# Side-chain swaps in an antibody Fv against a phasin

The target is a phasin protein from Acetobacteraceae.

Target sequence: MTHDFTPVPAGELVERLPASLQAAALNLHSQFRTFFLTVKDYRAAGQHGIARANARQADARMRDLETMVMTTFRADGPEIEALNWARRNEGKVRS

Starting Fv, numbered sequentially along each chain: VH: EVQLVQSGAEVKKPGESLKISCKGSGYTFTDYRIGWVRQMPGKGLEWMGIIRPQIGVTVYSPSFQGQVTISADKSITTAYLQWSSLKASDTAMYYCARGGDYGDDENTLLWGQGTLVTVSS VL: DIVMTQTPLSSPVTLGQPASISCRSSQSLEGYAGLERLSWLQQRPGQPPRLLIYEADERYSGVPDRFSGSGAGTDFTLKISRVEAEDVGVYYCMQDLGRLITFGGGTKVEIK

A model of the two together, with the target as the first chain:
Amino acid sequence: MTHDFTPVPAGELVERLPASLQAAALNLHSQFRTFFLTVKDYRAAGQHGIARANARQADARMRDLETMVMTTFRADGPEIEALNWARRNEGKVRS
Amino acid sequence: EVQLVQSGAEVKKPGESLKISCKGSGYTFTDYRIGWVRQMPGKGLEWMGIIRPQIGVTVYSPSFQGQVTISADKSITTAYLQWSSLKASDTAMYYCARGGDYGDDENTLLWGQGTLVTVSS
Amino acid sequence: DIVMTQTPLSSPVTLGQPASISCRSSQSLEGYAGLERLSWLQQRPGQPPRLLIYEADERYSGVPDRFSGSGAGTDFTLKISRVEAEDVGVYYCMQDLGRLITFGGGTKVEIK
């Protein structure tokens, strides 16, 4: 099934969360971006073991953010659809 | 040593309530997710749901949503699985499992020993 | 839900011979930063499951090197290079990419 709306990055999805969760969600996304960019740098330098360790850190932050989204919004809502798109597309290093 | 120790076997009648426990030790309890897995006699593994103890967030499998309650008590590093009204079809082995970490070399999925729940008339 | 399809259902193997177990997912299991969110579990008779392989091809600590995982995307394989008596049990693939964790149906490895 294709998405019915313009895809949004996971970070932009944070703004749809209740205000009480937004600071924690922003921190998680910021940490993800830092680790993800580090993965790209270490891969480019041929340091694949270190890149994979940083990939685990990046993935962990995004999975916590996904948990917040999944417990906040309805399972069939546009926020979950945006999250599923971001999961498939954001933070990919292959191709 | 990192361990998940579950409460002992239970024999119950249909309609009774039950709360089984999974105590984590040897690690920072709030850093890891705890999941519950059912295995009916002679069958495969079924994921029931998962809790993040640090923030108290729980995600349930649709098959188990509304059927069980997953909770945790951080002060005693224990996760719980509970039924308000057991059915004979709840007869199974129940495992807790620790998942999710911060990219450590440590075990990313550690299992408890299991709790056998038998529900019969 | 991500559906996990395991083959074969049963794998009788002569001691010392290889075994190969296949797992196919209904969608790609590539996670953030390129991590494959696929694990292999072993359940010996009467015991809880234990982790063998994570991230498709990483052996968990203490797992013998006769166990190896491979694959990416939707197609994954667990191999046992020389089956030993202690390897009898049921093997499951597991994905933790999606909102819901799901398991394959299991493959029983037994000595013939």

All structures and binding outcomes described here are computed predictions, not laboratory measurements.

## The light-chain loops and CDR-H3

The first variant carries light-chain D57W, replacing a CDR-L2 aspartate that forms a salt bridge with target R52. It is predicted to bind more weakly than the starting Fv, which remains the working design. The tryptophan cannot be placed reliably, but losing the charge pair is a plausible cause.

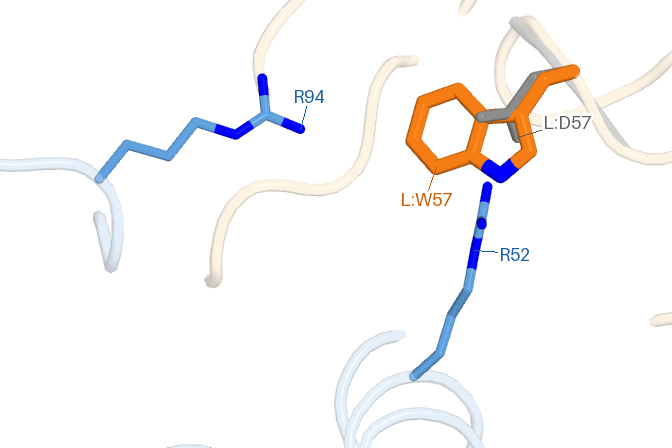
Light-chain D57W, overlaid on the starting pose near target R52 and R94, with the old side chain gray, the new one orange and target residues blue. Each close-up shows one of several predicted models, with close polar atoms joined by dashes; the text follows the consensus of the predictions, so the two can differ.

Light-chain Y32Q replaces a CDR-L1 tyrosine that lies against target F32, D59, M62, E66 and R87 and hydrogen-bonds to E66. The swap is predicted to diminish binding greatly and is dropped. The resulting geometry is uncertain, though glutamine probably cannot match the ring's broad packing surface.

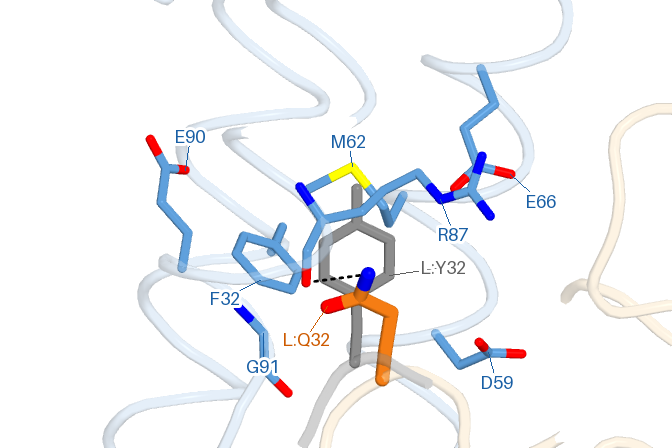
Light-chain Y32Q among target F32, D59, M62, E66 and R87.

Heavy-chain Y102N/G103L comes with light-chain Y54E. Heavy-chain Y102 rests on target R61 and makes a backbone hydrogen bond to target Q57, which the glycine grazes; light-chain Y54 brushes target R56. Weaker binding is predicted, so the working design stands. Without a dependable structure, the loss has no clear explanation.

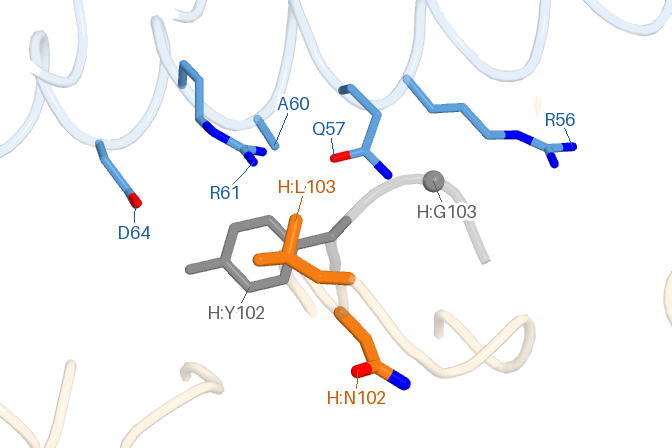
Heavy-chain Y102N/G103L beside target R56, Q57, A60, R61 and D64.

Light-chain R37K alters a CDR-L1 arginine that pairs with target D59 but sits near the similarly charged target R63. Predicted binding is essentially unchanged, and arginine stays. Lysine keeps the salt bridge, which may explain the tolerance; avoiding target R63 brings no evident benefit.

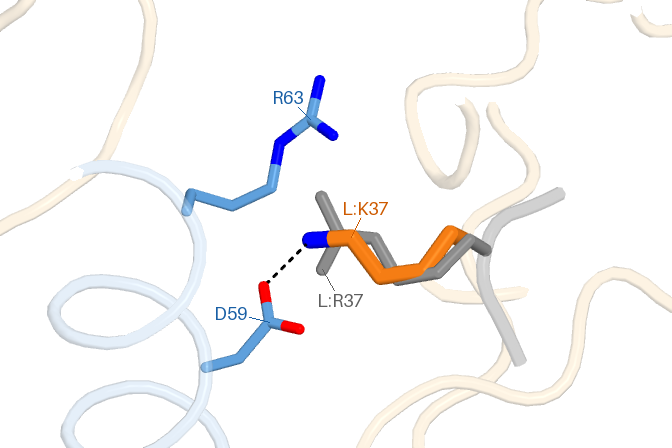
Light-chain R37K with target D59 and R63.

## The helix around target R63 and D64

The next variant joins heavy-chain R33Y/G99F to light-chain R99P. Heavy-chain R33, in CDR-H1, pairs with target D64 while lying near positive target R63. Heavy-chain G99, in CDR-H3, has no persistent contact, and light-chain R99, in CDR-L3, touches target M70.

This combination is predicted to bind more tightly and becomes the working design. The tyrosine packs against target R63 and T67 and hydrogen-bonds to D64, T67 and the R63 backbone. The phenylalanine skims target R63, while the proline meets target E66, T67 and M70. Less repulsion and fuller packing probably help, although no single swap can be credited.

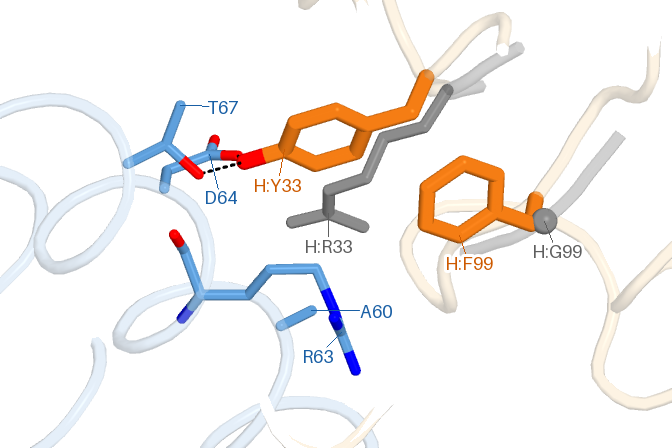
Heavy-chain R33Y/G99F against target A60, R63, D64 and T67.

Heavy-chain R52S shortens a CDR-H2 arginine that lies against target D64 in a salt bridge. The swap is predicted to diminish binding and is set aside. Serine makes no lasting target contact, and heavy-chain Y33 loses its bond to the target R63 backbone. So small a residue may leave the site underfilled.

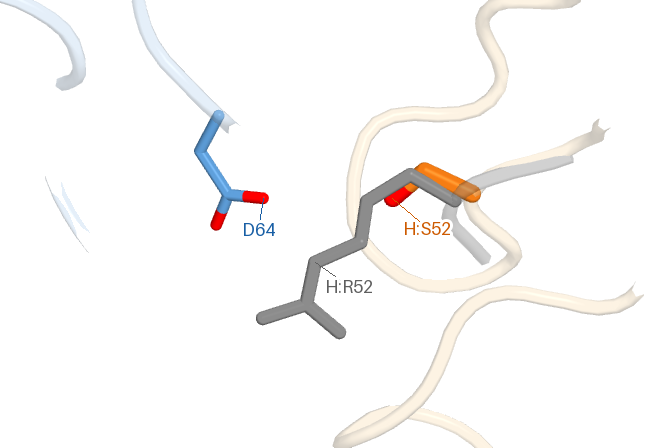
Heavy-chain R52S near target D64.

Heavy-chain R52Y replaces the same partner of target D64 with a ring. This variant is predicted to bind much more weakly and is discarded. Tyrosine hardly reaches target D64, and heavy-chain Y102 loses its packing against target A60 and R61, suggesting that the ring disturbs the neighboring loop.

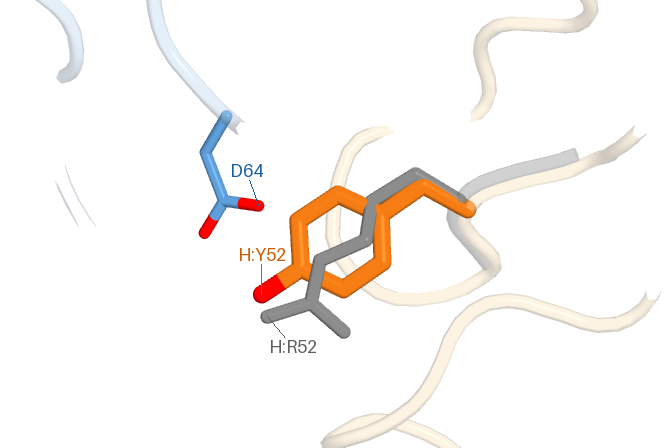
Heavy-chain R52Y near target D64.

## The surface around target D59 and R61

Light-chain Y32H/A33Q/D57Q spans two loops. The tyrosine contacts target F32, D59, M62, E66, R87 and G91. The alanine touches target F36 and A55 and bonds through its backbone to R43 and G91, while the aspartate pairs with target R52.

Together the swaps are predicted to diminish binding sharply, and none is kept. Histidine bonds to target E90 but packs only against D59 and M62. Light-chain Q33 adds contact with target V39 and a bond to R43, while light-chain Q57 scarcely meets target R52. The lost packing and salt bridge may outweigh these gains.

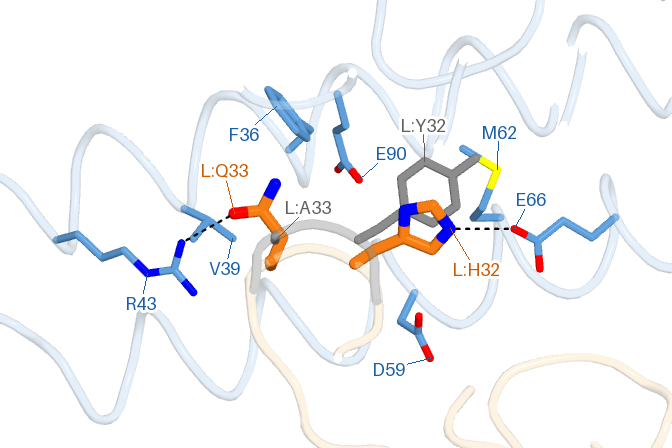
Light-chain Y32H/A33Q among target F36, V39, R43, D59, M62 and E90.

Heavy-chain Y102Q removes a ring that now lies along target A60, R61 and D64 and hydrogen-bonds to D64. The variant is predicted to bind about as tightly as the working design, which keeps its tyrosine. Glutamine makes backbone hydrogen bonds to target Q57 and R61, perhaps offsetting the lost packing.

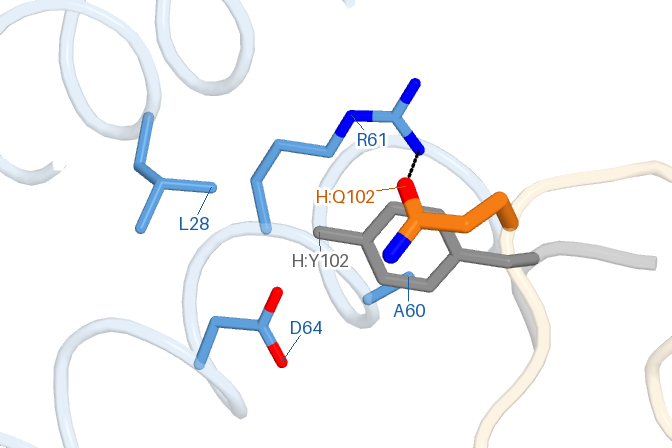
Heavy-chain Y102Q with target L28, A60, R61 and D64.

Light-chain A33T enlarges the alanine that touches target F36 and A55 and bonds to R43 and G91. The swap is predicted to boost binding and enters the working design. Threonine retains the target R43 and A55 contacts and both packs against and hydrogen-bonds to D59. Its short reach and hydroxyl seem to suit that carboxylate, although contacts also shift elsewhere.

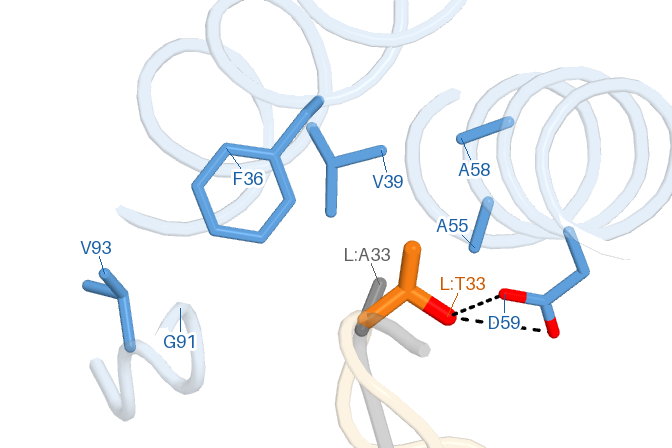
Light-chain A33T among target F36, V39, A55, D59 and G91.

Nearby, light-chain G31S adds a side chain where glycine only brushes target K92. The variant is predicted to bind more tightly and is carried forward. Serine hydrogen-bonds to target D59, so another small donor beside this acid is the likely benefit.

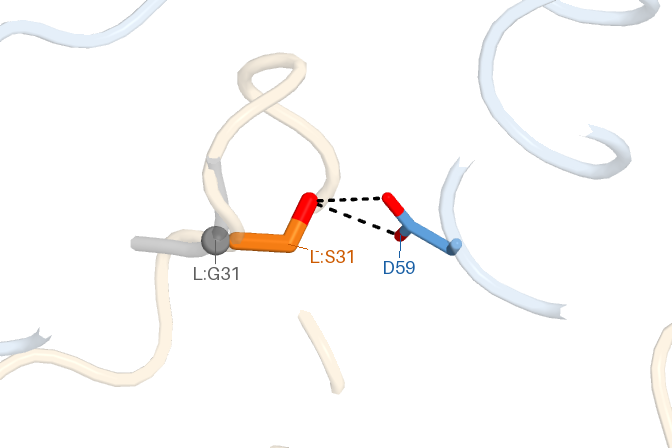
Light-chain G31S beside target D59.

## CDR-H2 and the light-chain contacts

Heavy-chain V57Y is combined with light-chain Y32W/P99V. In the working design, heavy-chain V57 touches target L21, T67 and T71. Light-chain Y32 now rests on target M62, A86 and R87 and bonds to the R87 and V93 backbones, while light-chain P99 meets target E66, T67 and M70.

The set is predicted to diminish binding and is not adopted. Light-chain V99 preserves the proline's contacts, but heavy-chain Y57 trades target L21 and T71 for M68. The tryptophan reaches target F5, P7, M62, A86 and E90 without the former hydrogen bonds. The larger residues may fit less well, though their effects cannot be separated.

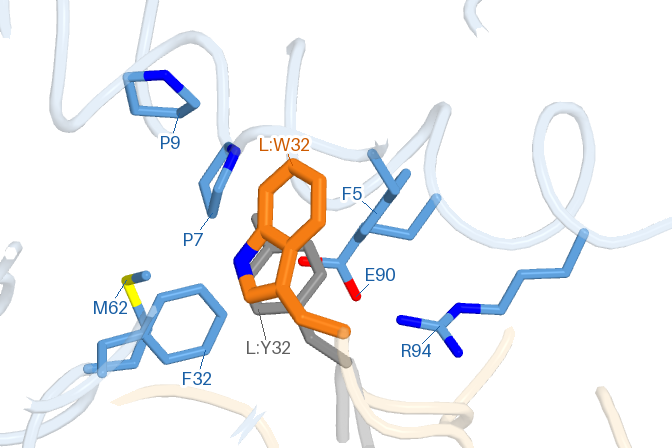
Light-chain Y32W among target F5, P7, F32, M62 and E90.

Another variant pairs heavy-chain V57Y, at the target L21, T67 and T71 patch, with light-chain L35T/E58D. The leucine lies against target A55 and R56, and the glutamate pairs with target R52. It is predicted to bind more weakly, leaving the working design in place. The tyrosine touches target M68 and T71, the threonine bonds to target D59, and the aspartate keeps the salt bridge. Light-chain D57, however, loses its own bridge to target R52, which may contribute alongside the altered packing.

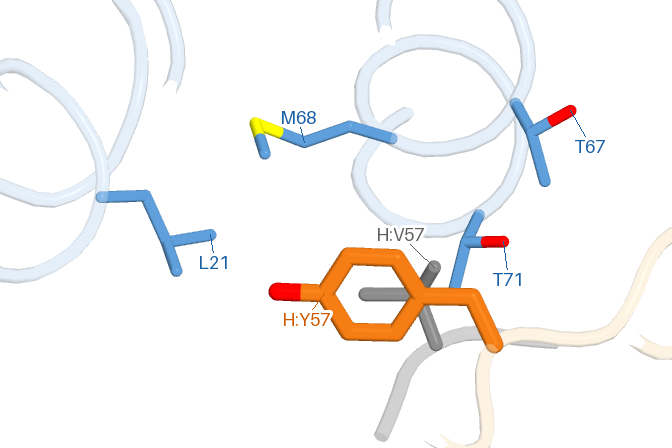
Heavy-chain V57Y with target L21, T67, M68 and T71.

Heavy-chain F99Q accompanies light-chain Y32V/D96E. The phenylalanine and aspartate both lie against target R63, the latter adding a salt bridge and backbone hydrogen bond; the tyrosine covers target M62, A86 and R87. These swaps are predicted to diminish binding and are left out. Glutamine only grazes target R63, glutamate retains just the salt bridge, and valine contacts target F32 and E90 instead. Thinner packing at both sites is a plausible reason.

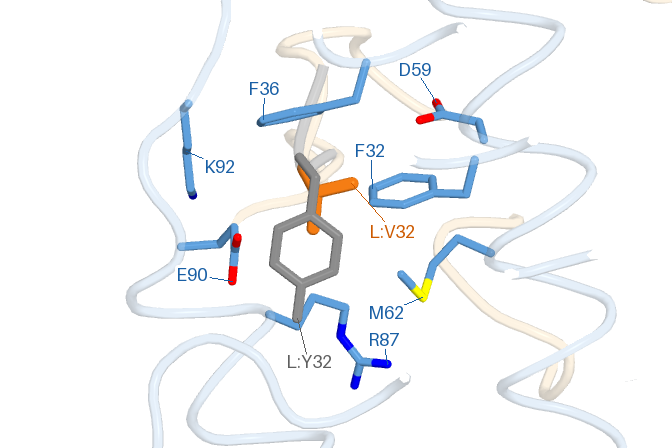
Light-chain Y32V among target F32, M62, R87, E90 and K92.

Heavy-chain R52L substitutes a nonpolar side chain for the arginine paired with target D64. Predicted binding stays about level, and arginine is retained. Leucine makes only glancing contact with target D64, so the salt bridge appears dispensable. Given the serine and tyrosine results, aliphatic bulk may matter more than charge, though the contacts do not establish this.

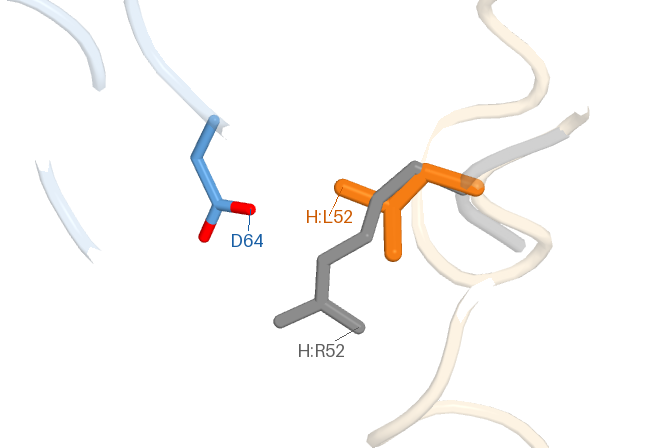
Heavy-chain R52L near target D64.

## The whole interface

The best design overall carries heavy-chain R33Y/G99F and light-chain G31S/A33T/R99P. It is predicted to bind far more tightly than the starting Fv, through a confidently modelled interface.

Final sequence: VH: EVQLVQSGAEVKKPGESLKISCKGSGYTFTDYYIGWVRQMPGKGLEWMGIIRPQIGVTVYSPSFQGQVTISADKSITTAYLQWSSLKASDTAMYYCARFGDYGDDENTLLWGQGTLVTVSS VL: DIVMTQTPLSSPVTLGQPASISCRSSQSLESYTGLERLSWLQQRPGQPPRLLIYEADERYSGVPDRFSGSGAGTDFTLKISRVEAEDVGVYYCMQDLGPLITFGGGTKVEIK

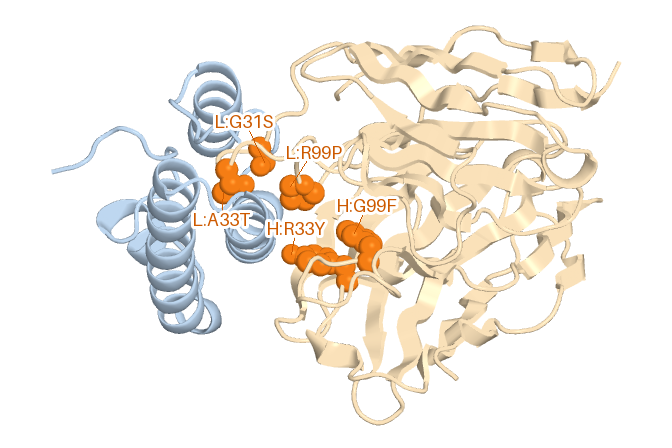
The final complex, with the target pale blue, the binder pale orange and side chains that differ from the start as orange spheres.

Along the target helix from R63 to T71, the predictions favor heavy-chain Y33 and F99 with light-chain P99, supported as a set, while light-chain D96 balances the charge of target R63. Around target D59, they favor small hydroxyl side chains at light-chain positions 31 and 33, with either arginine or lysine at 37. Tyrosine is the preferred residue among those tried at light-chain 32, and acidic light-chain E55, D57 and E58 complement target R52. Heavy-chain 52 accepts arginine or leucine, and heavy-chain 102 accepts tyrosine or glutamine.

The predictions argue against replacing light-chain Y32, exchanging light-chain D57 for a bulky neutral residue, or putting serine or tyrosine at heavy-chain 52. Valine also looks safer than tyrosine at heavy-chain 57, although that swap appears only alongside others.